The binder covered a largely hydrophobic surface on a DJ-1/PfpI domain-containing protein from Bacillus cereus, made up of a strand, the helices beside it and the target's C-terminal stretch. The binder was a 63-residue minibinder. All structures were predicted, and every outcome was computed from them rather than measured.

Target sequence: MSKIVVIITNMFEDSEYSKPVNAFKKAGHKIIRVGLKEGEVVKGKKKGTPVKIDKAVTDVSVEDFDALLIPGGYSPDKLRANEDAVKFTKEFAESGKPIFSICHGPQLLITADVLKGRKITGWKSIIQI

Starting binder: MIVLIFMFDGKTYAVYVKDGQIYVRPKDGLPEGDDPSLEEFEELAKNPPDLIAPLLEVLKELQ

A model of the two together, with the target as the first chain:
């Protein structure tokens, strides 16, 4: 059993929260929802899926968790404007603990360009889905 | 196109699904030796650790 922190705020992509969270819970992992204000209910962008924030990002430490999940949508863009969310995410990356980031298309393409113009072009099918 | 970026065991994987296939790309800018090979991802996917197995199931559902 691992503790998985989900960093999330309003306008997340509903399925990019619900599906991985349900899969982790089914596997016996614990989900902790971290956002900007403890107790706030944030809503998904498409279906308005309600998610209650368990802890504010200012009240947690990387040492409290085993892995980080970042659902996509507009939530990551809103979180990028918050210095504490950015600091926590950077510290998580520096710890070497697992991070799972789910993105819809164009945002990741922009990120790939920031990585010295590298394009998402090479590929190999490893597992047919 | 849905992309999963994950860091695991000191490596960064960028995995995306297109037309029912999984593509793997090492993340540029990582320290030398941190880029996973396609063979390393294949081995990970064969016997996935407890944290990875649920994510592989999610990739099947998000396509």
């Amino acid at each position: 059993m691992s503790k998985i922190v989900v960093i999330i705020t309003n306008m997340f992509e509903d399925s990019e929260y619900s599906k991985p969270v349900n899969a982790f819970k089914k596997a016996g992992h614990k989900i902790i929802r971290v956002g900007l204000k403890e107790g706030e209910v944030v809503k998904g962008k498409k279906k308005g899926t309600p998610v209650k924030i368990d802890k504010a990002v200012t009240d947690v430490s990387v040492e409290d968790f085993d892995a980080l999940l970042i659902p996509g949508g507009y939530s990551p863009d809103k979180l990028r404007a918050n210095e504490d969310a950015v600091k926590f995410t950077k510290e998580f990356a520096e710890s070497g603990k697992p991070i799972f980031s789910i993105c819809h298309g164009p945002q990741l393409l922009i990120t790939a360009d920031v990585l010295k113009g590298r394009k998402i072009t090479g590929w190999k099918s490893i597992i047919q889905i | 196109m849905i992309v999963l970026i994950f860091m695991f065991d000191g490596k960064t994987y960028a995995v995306y699904v297109k037309d029912g296939q999984i593509y793997v790309r090492p993340k540029d800018g990582l320290p030398e030796g941190d880029d996973p090979s396609l063979e390393e991802f294949e081995e990970l996917a064969k016997n996935p650790p407890d944290l990875i197995a649920p994510l592989l199931e999610v990739l099947k559902e998000l396509q």

In the starting model, the binder's first strand paired with the backbone of target Ile99, Ser101 and Cys103, while its second helix lay over target Lys19, Pro20, Ala23, Phe24 and Phe100. Each variant was compared with its parent, the best design up to that point.

P54I replaced a proline in the binder's second helix that rested on target Ala23 and Phe24. The result was a predicted gain, and the variant became the parent. Ile54 kept both partners, while the pose shifted, bringing binder Leu51 against target Phe24 and His29 and shedding some contacts with the target's C-terminal stretch. Isoleucine may have offered a fuller hydrophobic surface and a more regular helix.

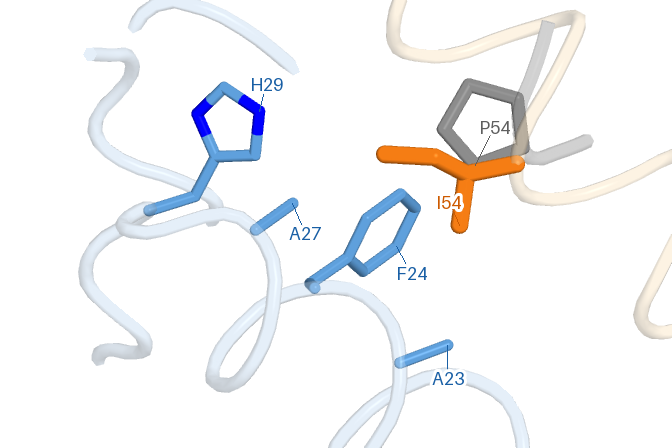
P54I beside target Ala23, Phe24, Ala27 and His29, with the old side chain gray, the new one orange and target residues blue. These views use one predicted model apiece and draw its polar contacts as dashes; some don't hold up in repeat predictions, and the text doesn't count them.

M7L/K27Q altered a strand methionine touching target Ile99, Leu109, Val114 and Leu115, and a loop lysine with no lasting contact. The prediction hardly moved, so the parent stayed. Leu7 retained the backbone pairing and most of the packing, apparently an adequate substitute here, and Gln27 only grazed the target.

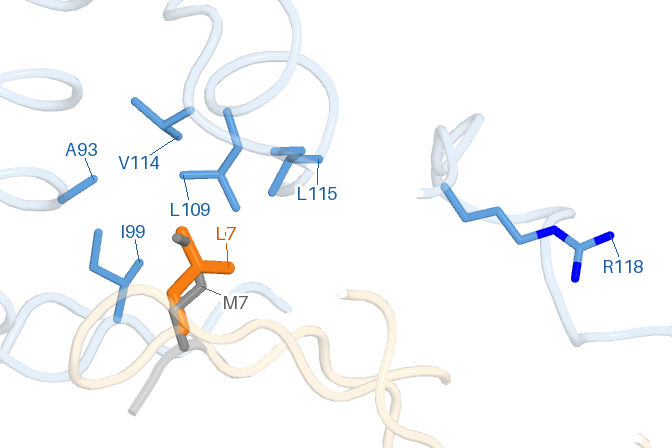
M7L among target Ile99, Leu109, Val114 and Leu115.

L51F enlarged a loop leucine lying against target Ser2, Phe24, His29 and Phe100. This brought a predicted loss. The ring reached target Ala67 and Pro98 but left Ser2 and His29, and binder Ile5 and Met7 lost packing as the pose shifted. The extra bulk probably displaced the binder.

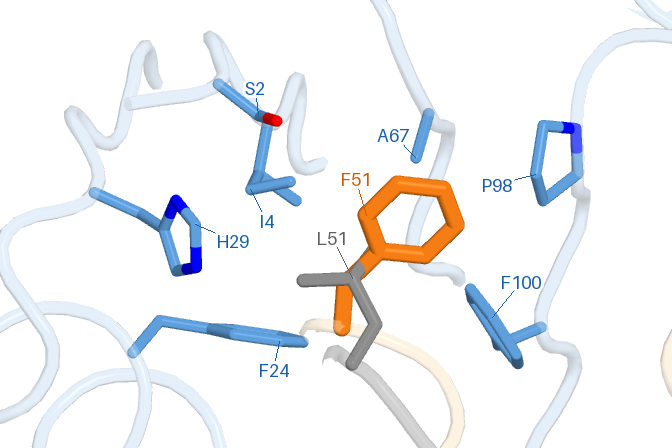
L51F near target Phe24, His29, Ala67, Pro98 and Phe100.

V58L/E61L changed two residues of the second helix: the valine sat on target Lys19 and Pro20, and the glutamate brushed Lys19. A large predicted loss followed, with no reliable pose. Leucine may have crowded position 58, or the lost charge near Lys19 may have mattered.

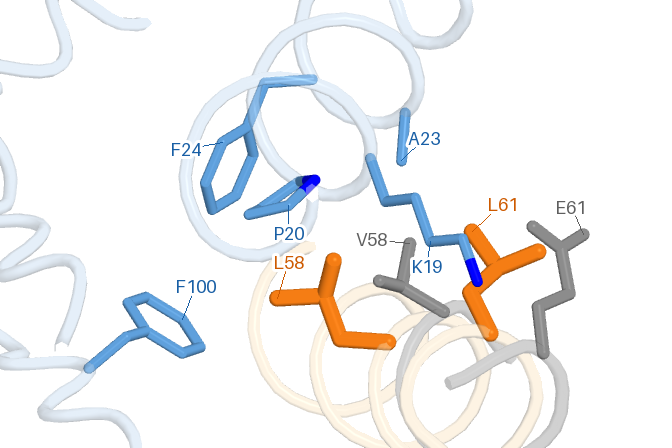
V58L/E61L with target Lys19, Pro20, Ala23 and Phe24.

D35E/A45E involved a loop and the first helix, at positions with no steady hold on the target. The variant showed a predicted loss, although Glu35 formed a salt bridge with target Arg118. Glu45 stayed out of contact and the pose shifted. The contacts did not explain the decline.

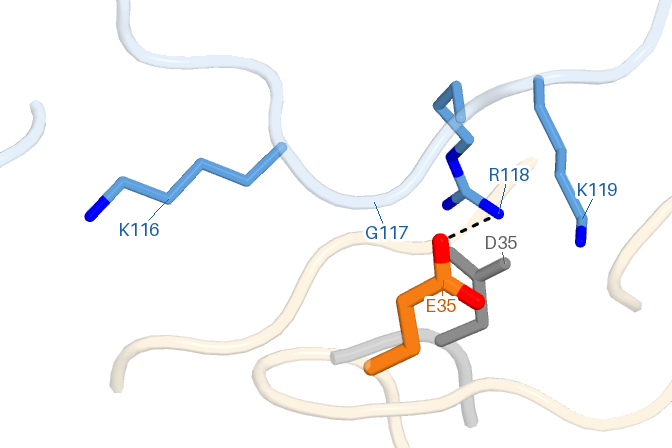
D35E near target Lys116, Arg118 and Lys119.

In I5W/P26E, the original isoleucine paired with target Ser101 and nestled against Pro106 and Trp123, while the proline skimmed Trp123. The predicted loss was severe, and the binder could not be placed with confidence. Tryptophan may have been too large for the paired strand, though removing the proline could also have loosened its loop.

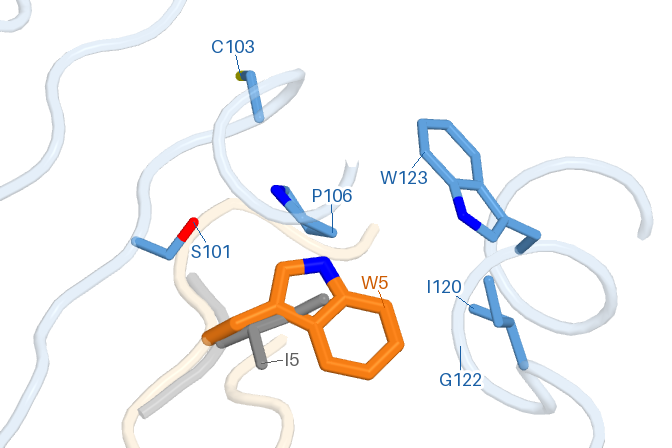
I5W beside target Ser101, Pro106 and Trp123.

R25L/K27R exchanged a loop arginine in faint contact with target Trp123 and Ile126, and the nearby free lysine. There was neither a predicted gain nor a loss. In a different pose, Leu25 met target Leu115 and Arg27 found no steady partner, suggesting that this loop contributed little.

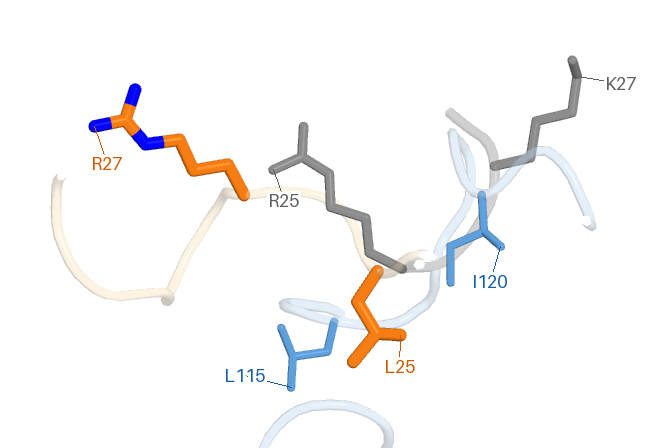
R25L/K27R with target Leu115 and Ile120, the old binder laid onto the new pose.

L4M/I5V changed strand neighbours, the leucine touching target Phe100 and the isoleucine Pro106 and Trp123. The variant was predicted to be about level with the parent. Met4 moved over to target Ile102, and Val5 preserved the packing and the hydrogen bond to Ser101. A smaller branched side chain seemed sufficient at position 5.

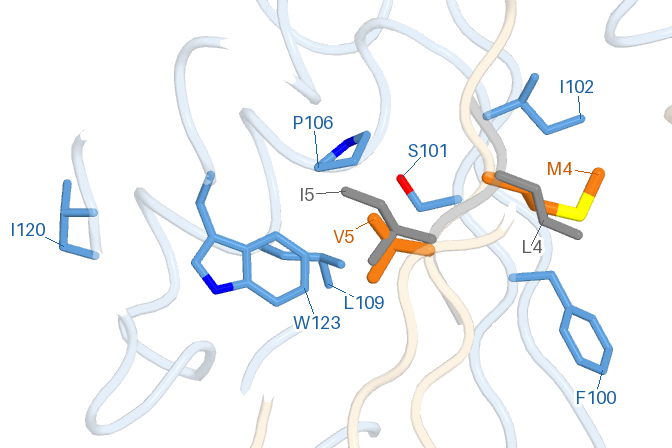
L4M/I5V against target Phe100, Ser101, Ile102, Pro106 and Trp123.

F8E/R25A removed a ring resting on target Pro98 and the lightly engaged Arg25. Again the prediction was essentially unchanged. The pose shifted, with Glu8 still on Pro98 and Ala25 out of contact, so neither original side chain appeared essential.

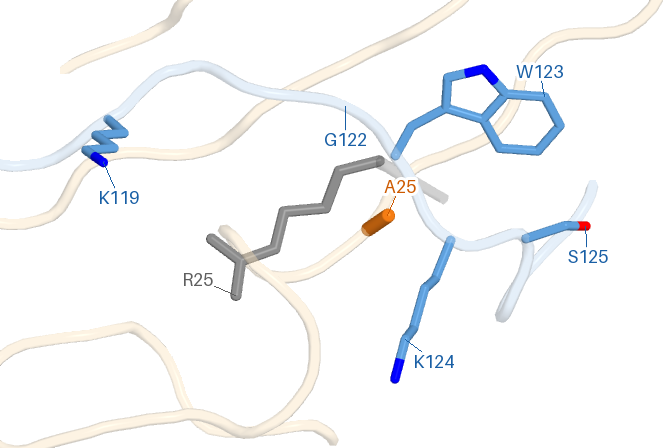
R25A near target Gly122, Trp123 and Lys124.

R25L/L55M combined a change at that arginine with one at a helix leucine packed against target Pro20, Phe24 and Phe100. A predicted gain made this the new parent. Met55 kept those partners and extended to target Leu69 and Ile102, and binder Leu62 picked up Glu16 and Ile102. Leu25 made only glancing contact. The flexible methionine plausibly filled the hydrophobic patch better, although it was never tested alone.

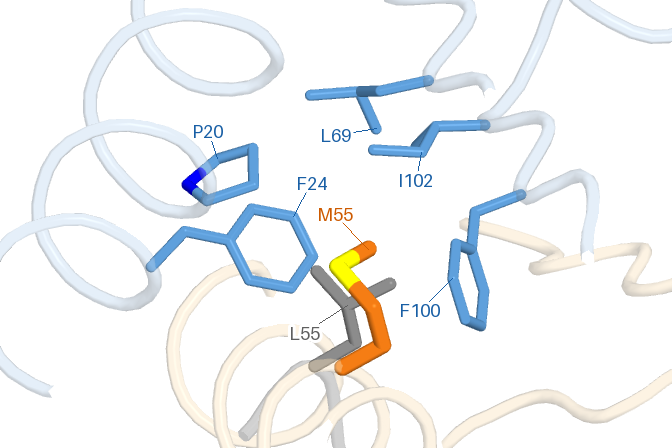
L55M among target Pro20, Phe24, Leu69, Phe100 and Ile102.

E61H/L62I altered the end of the second helix, where the glutamate grazed target Lys19 and the leucine lay on Ser15, Glu16, Lys19 and Ile102. It produced a large predicted loss and no dependable pose. Isoleucine, branched close to the backbone, may have fitted poorly. However, both this variant and V58L/E61L removed Glu61, so that residue may have mattered more than its slight contact implied.

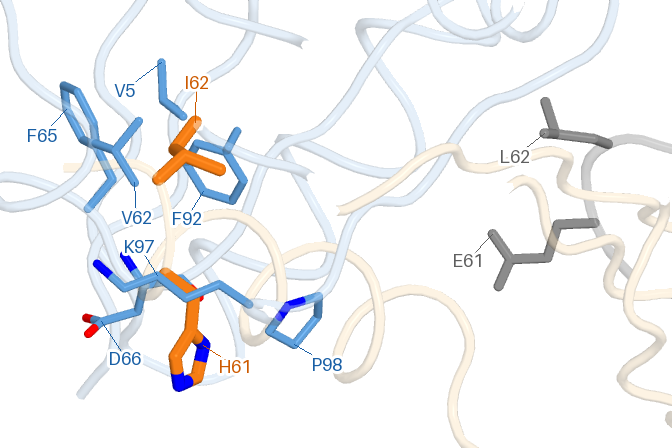
E61H/L62I laid onto the earlier design's pose, with target Val5, Phe65, Asp66, Phe92 and Lys97 drawn.

K27T shortened a lysine that, in this parent, lay against the like-charged target Arg118. The prediction held steady, and the change was not kept. Thr27 had no regular partner, and in the shifted pose binder Asp9 formed a backbone hydrogen bond with target Gly96. Any relief of repulsion was apparently small.

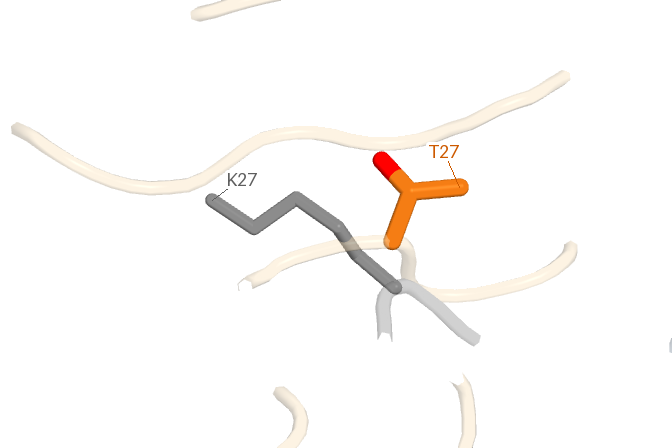
K27T, the old binder laid onto the new pose, with no target residue close enough to draw.

Y13D replaced a tyrosine in the binder's second strand that had no stable target contact. The outcome was a heavy predicted loss, with no confident placement. Interface contacts offered no explanation, but aspartate is a poor strand former and may have weakened the binder's own sheet.

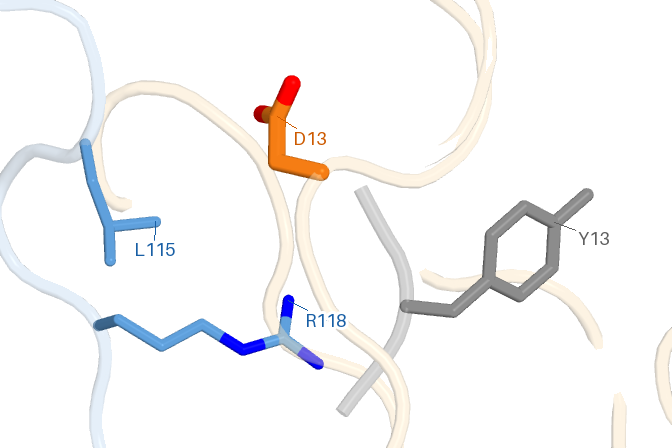
Y13D laid onto the earlier design's pose, near target Leu115 and Arg118.

M7E/Y23F changed the methionine that paired with and packed against target Ile99, along with a third-strand tyrosine then out of contact. Here too the predicted loss was large and the pose unresolved. Burying a charge in hydrophobic surroundings was the likelier cause, though Y23F was not tested separately.

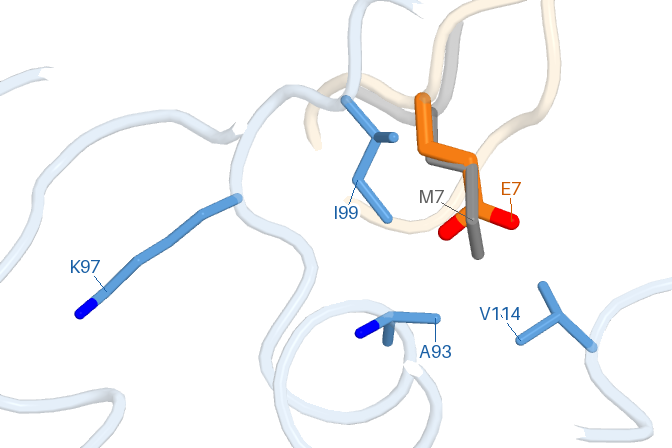
M7E beside target Ala93, Lys97, Ile99 and Val114.

L4V/P48Y replaced the strand leucine on target Phe100 and a loop proline with no steady partner. The pair gave a predicted gain and was carried forward. Val4 touched both Phe100 and Ile102, and Tyr48 settled on target Pro98. As the pose shifted, binder Ile5, Met7 and Phe8 regained packing, while Asp50 and Leu51 gave up some contacts. Valine suits strands and aromatic rings stack well on proline, so either change could have helped.

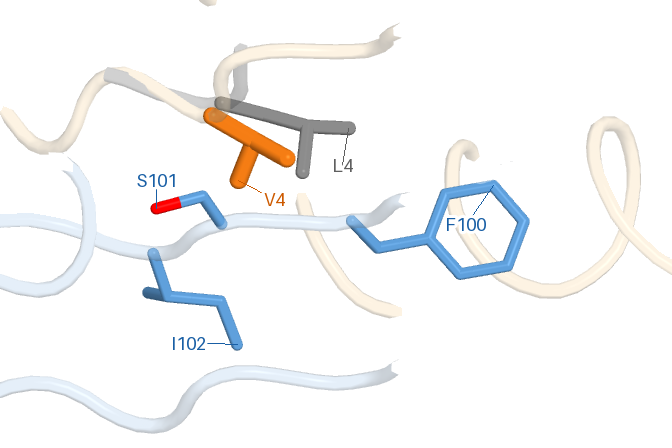
L4V against target Phe100, Ser101 and Ile102.

M7L/F8Y altered the methionine on target Ile99, Leu109 and Val114 and the phenylalanine on Pro98. A large predicted loss resulted. Leu7 kept Ile99 but traded Leu109 and Val114 for Ala93, while Tyr8 stayed on Pro98. Binder Asp28 lost its salt bridge to target Arg118, which Lys27 approached instead. Since earlier variants had tolerated leucine at 7 and glutamate at 8, the cost probably depended on this parent or this combination.

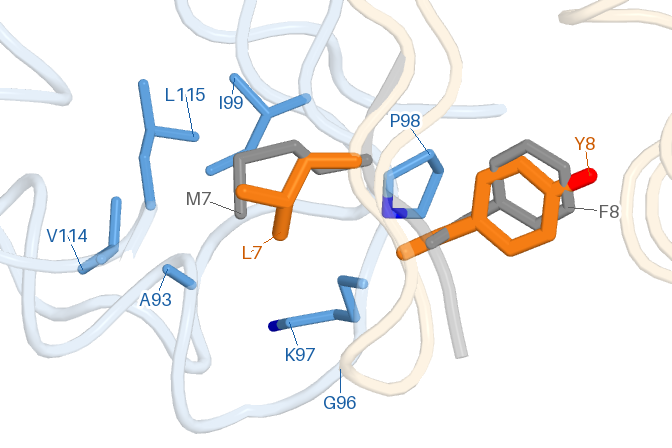
M7L/F8Y with target Ala93, Pro98, Ile99 and Val114.

The best design overall was the L4V/P48Y variant, carrying L4V/R25L/P48Y/P54I/L55M. It showed a large predicted gain over the start and had a confidently modelled interface.

Final binder: MIVVIFMFDGKTYAVYVKDGQIYVLPKDGLPEGDDPSLEEFEELAKNYPDLIAIMLEVLKELQ

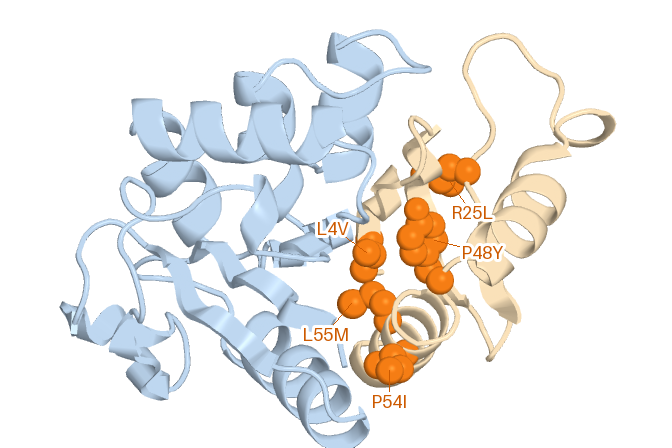
The final complex, target pale blue and binder pale orange, with side chains that differ from the start as orange spheres.

On this target, the predictions favored a binder strand paired with target Ile99, Ser101 and Cys103, beside a helix covering the hydrophobic patch around Phe24 and Phe100. On the strand, the better designs had valine or leucine at binder position 4, a compact branched residue at 5 against target Pro106 and Trp123, and methionine at 7 reaching Ile99, Leu109 and Val114. Along the helix and the loop before it, the favored set was Tyr48 on target Pro98, Leu51 on His29 and Phe100, Ile54 on Ala23 and Phe24, Met55 reaching Ile102, and Val58 and Leu62 near Lys19. Binder positions 25 and 27 were permissive.

The predictions argued against phenylalanine at 51 and aspartate at 13. With less certainty, because the changes came in pairs, they also disfavored tryptophan at 5, a charge at 7, leucine at 7 together with tyrosine at 8, and substitutions at 58, 61 and 62. Close hydrophobic fit appeared to count for more than added bulk or a new salt bridge at the rim.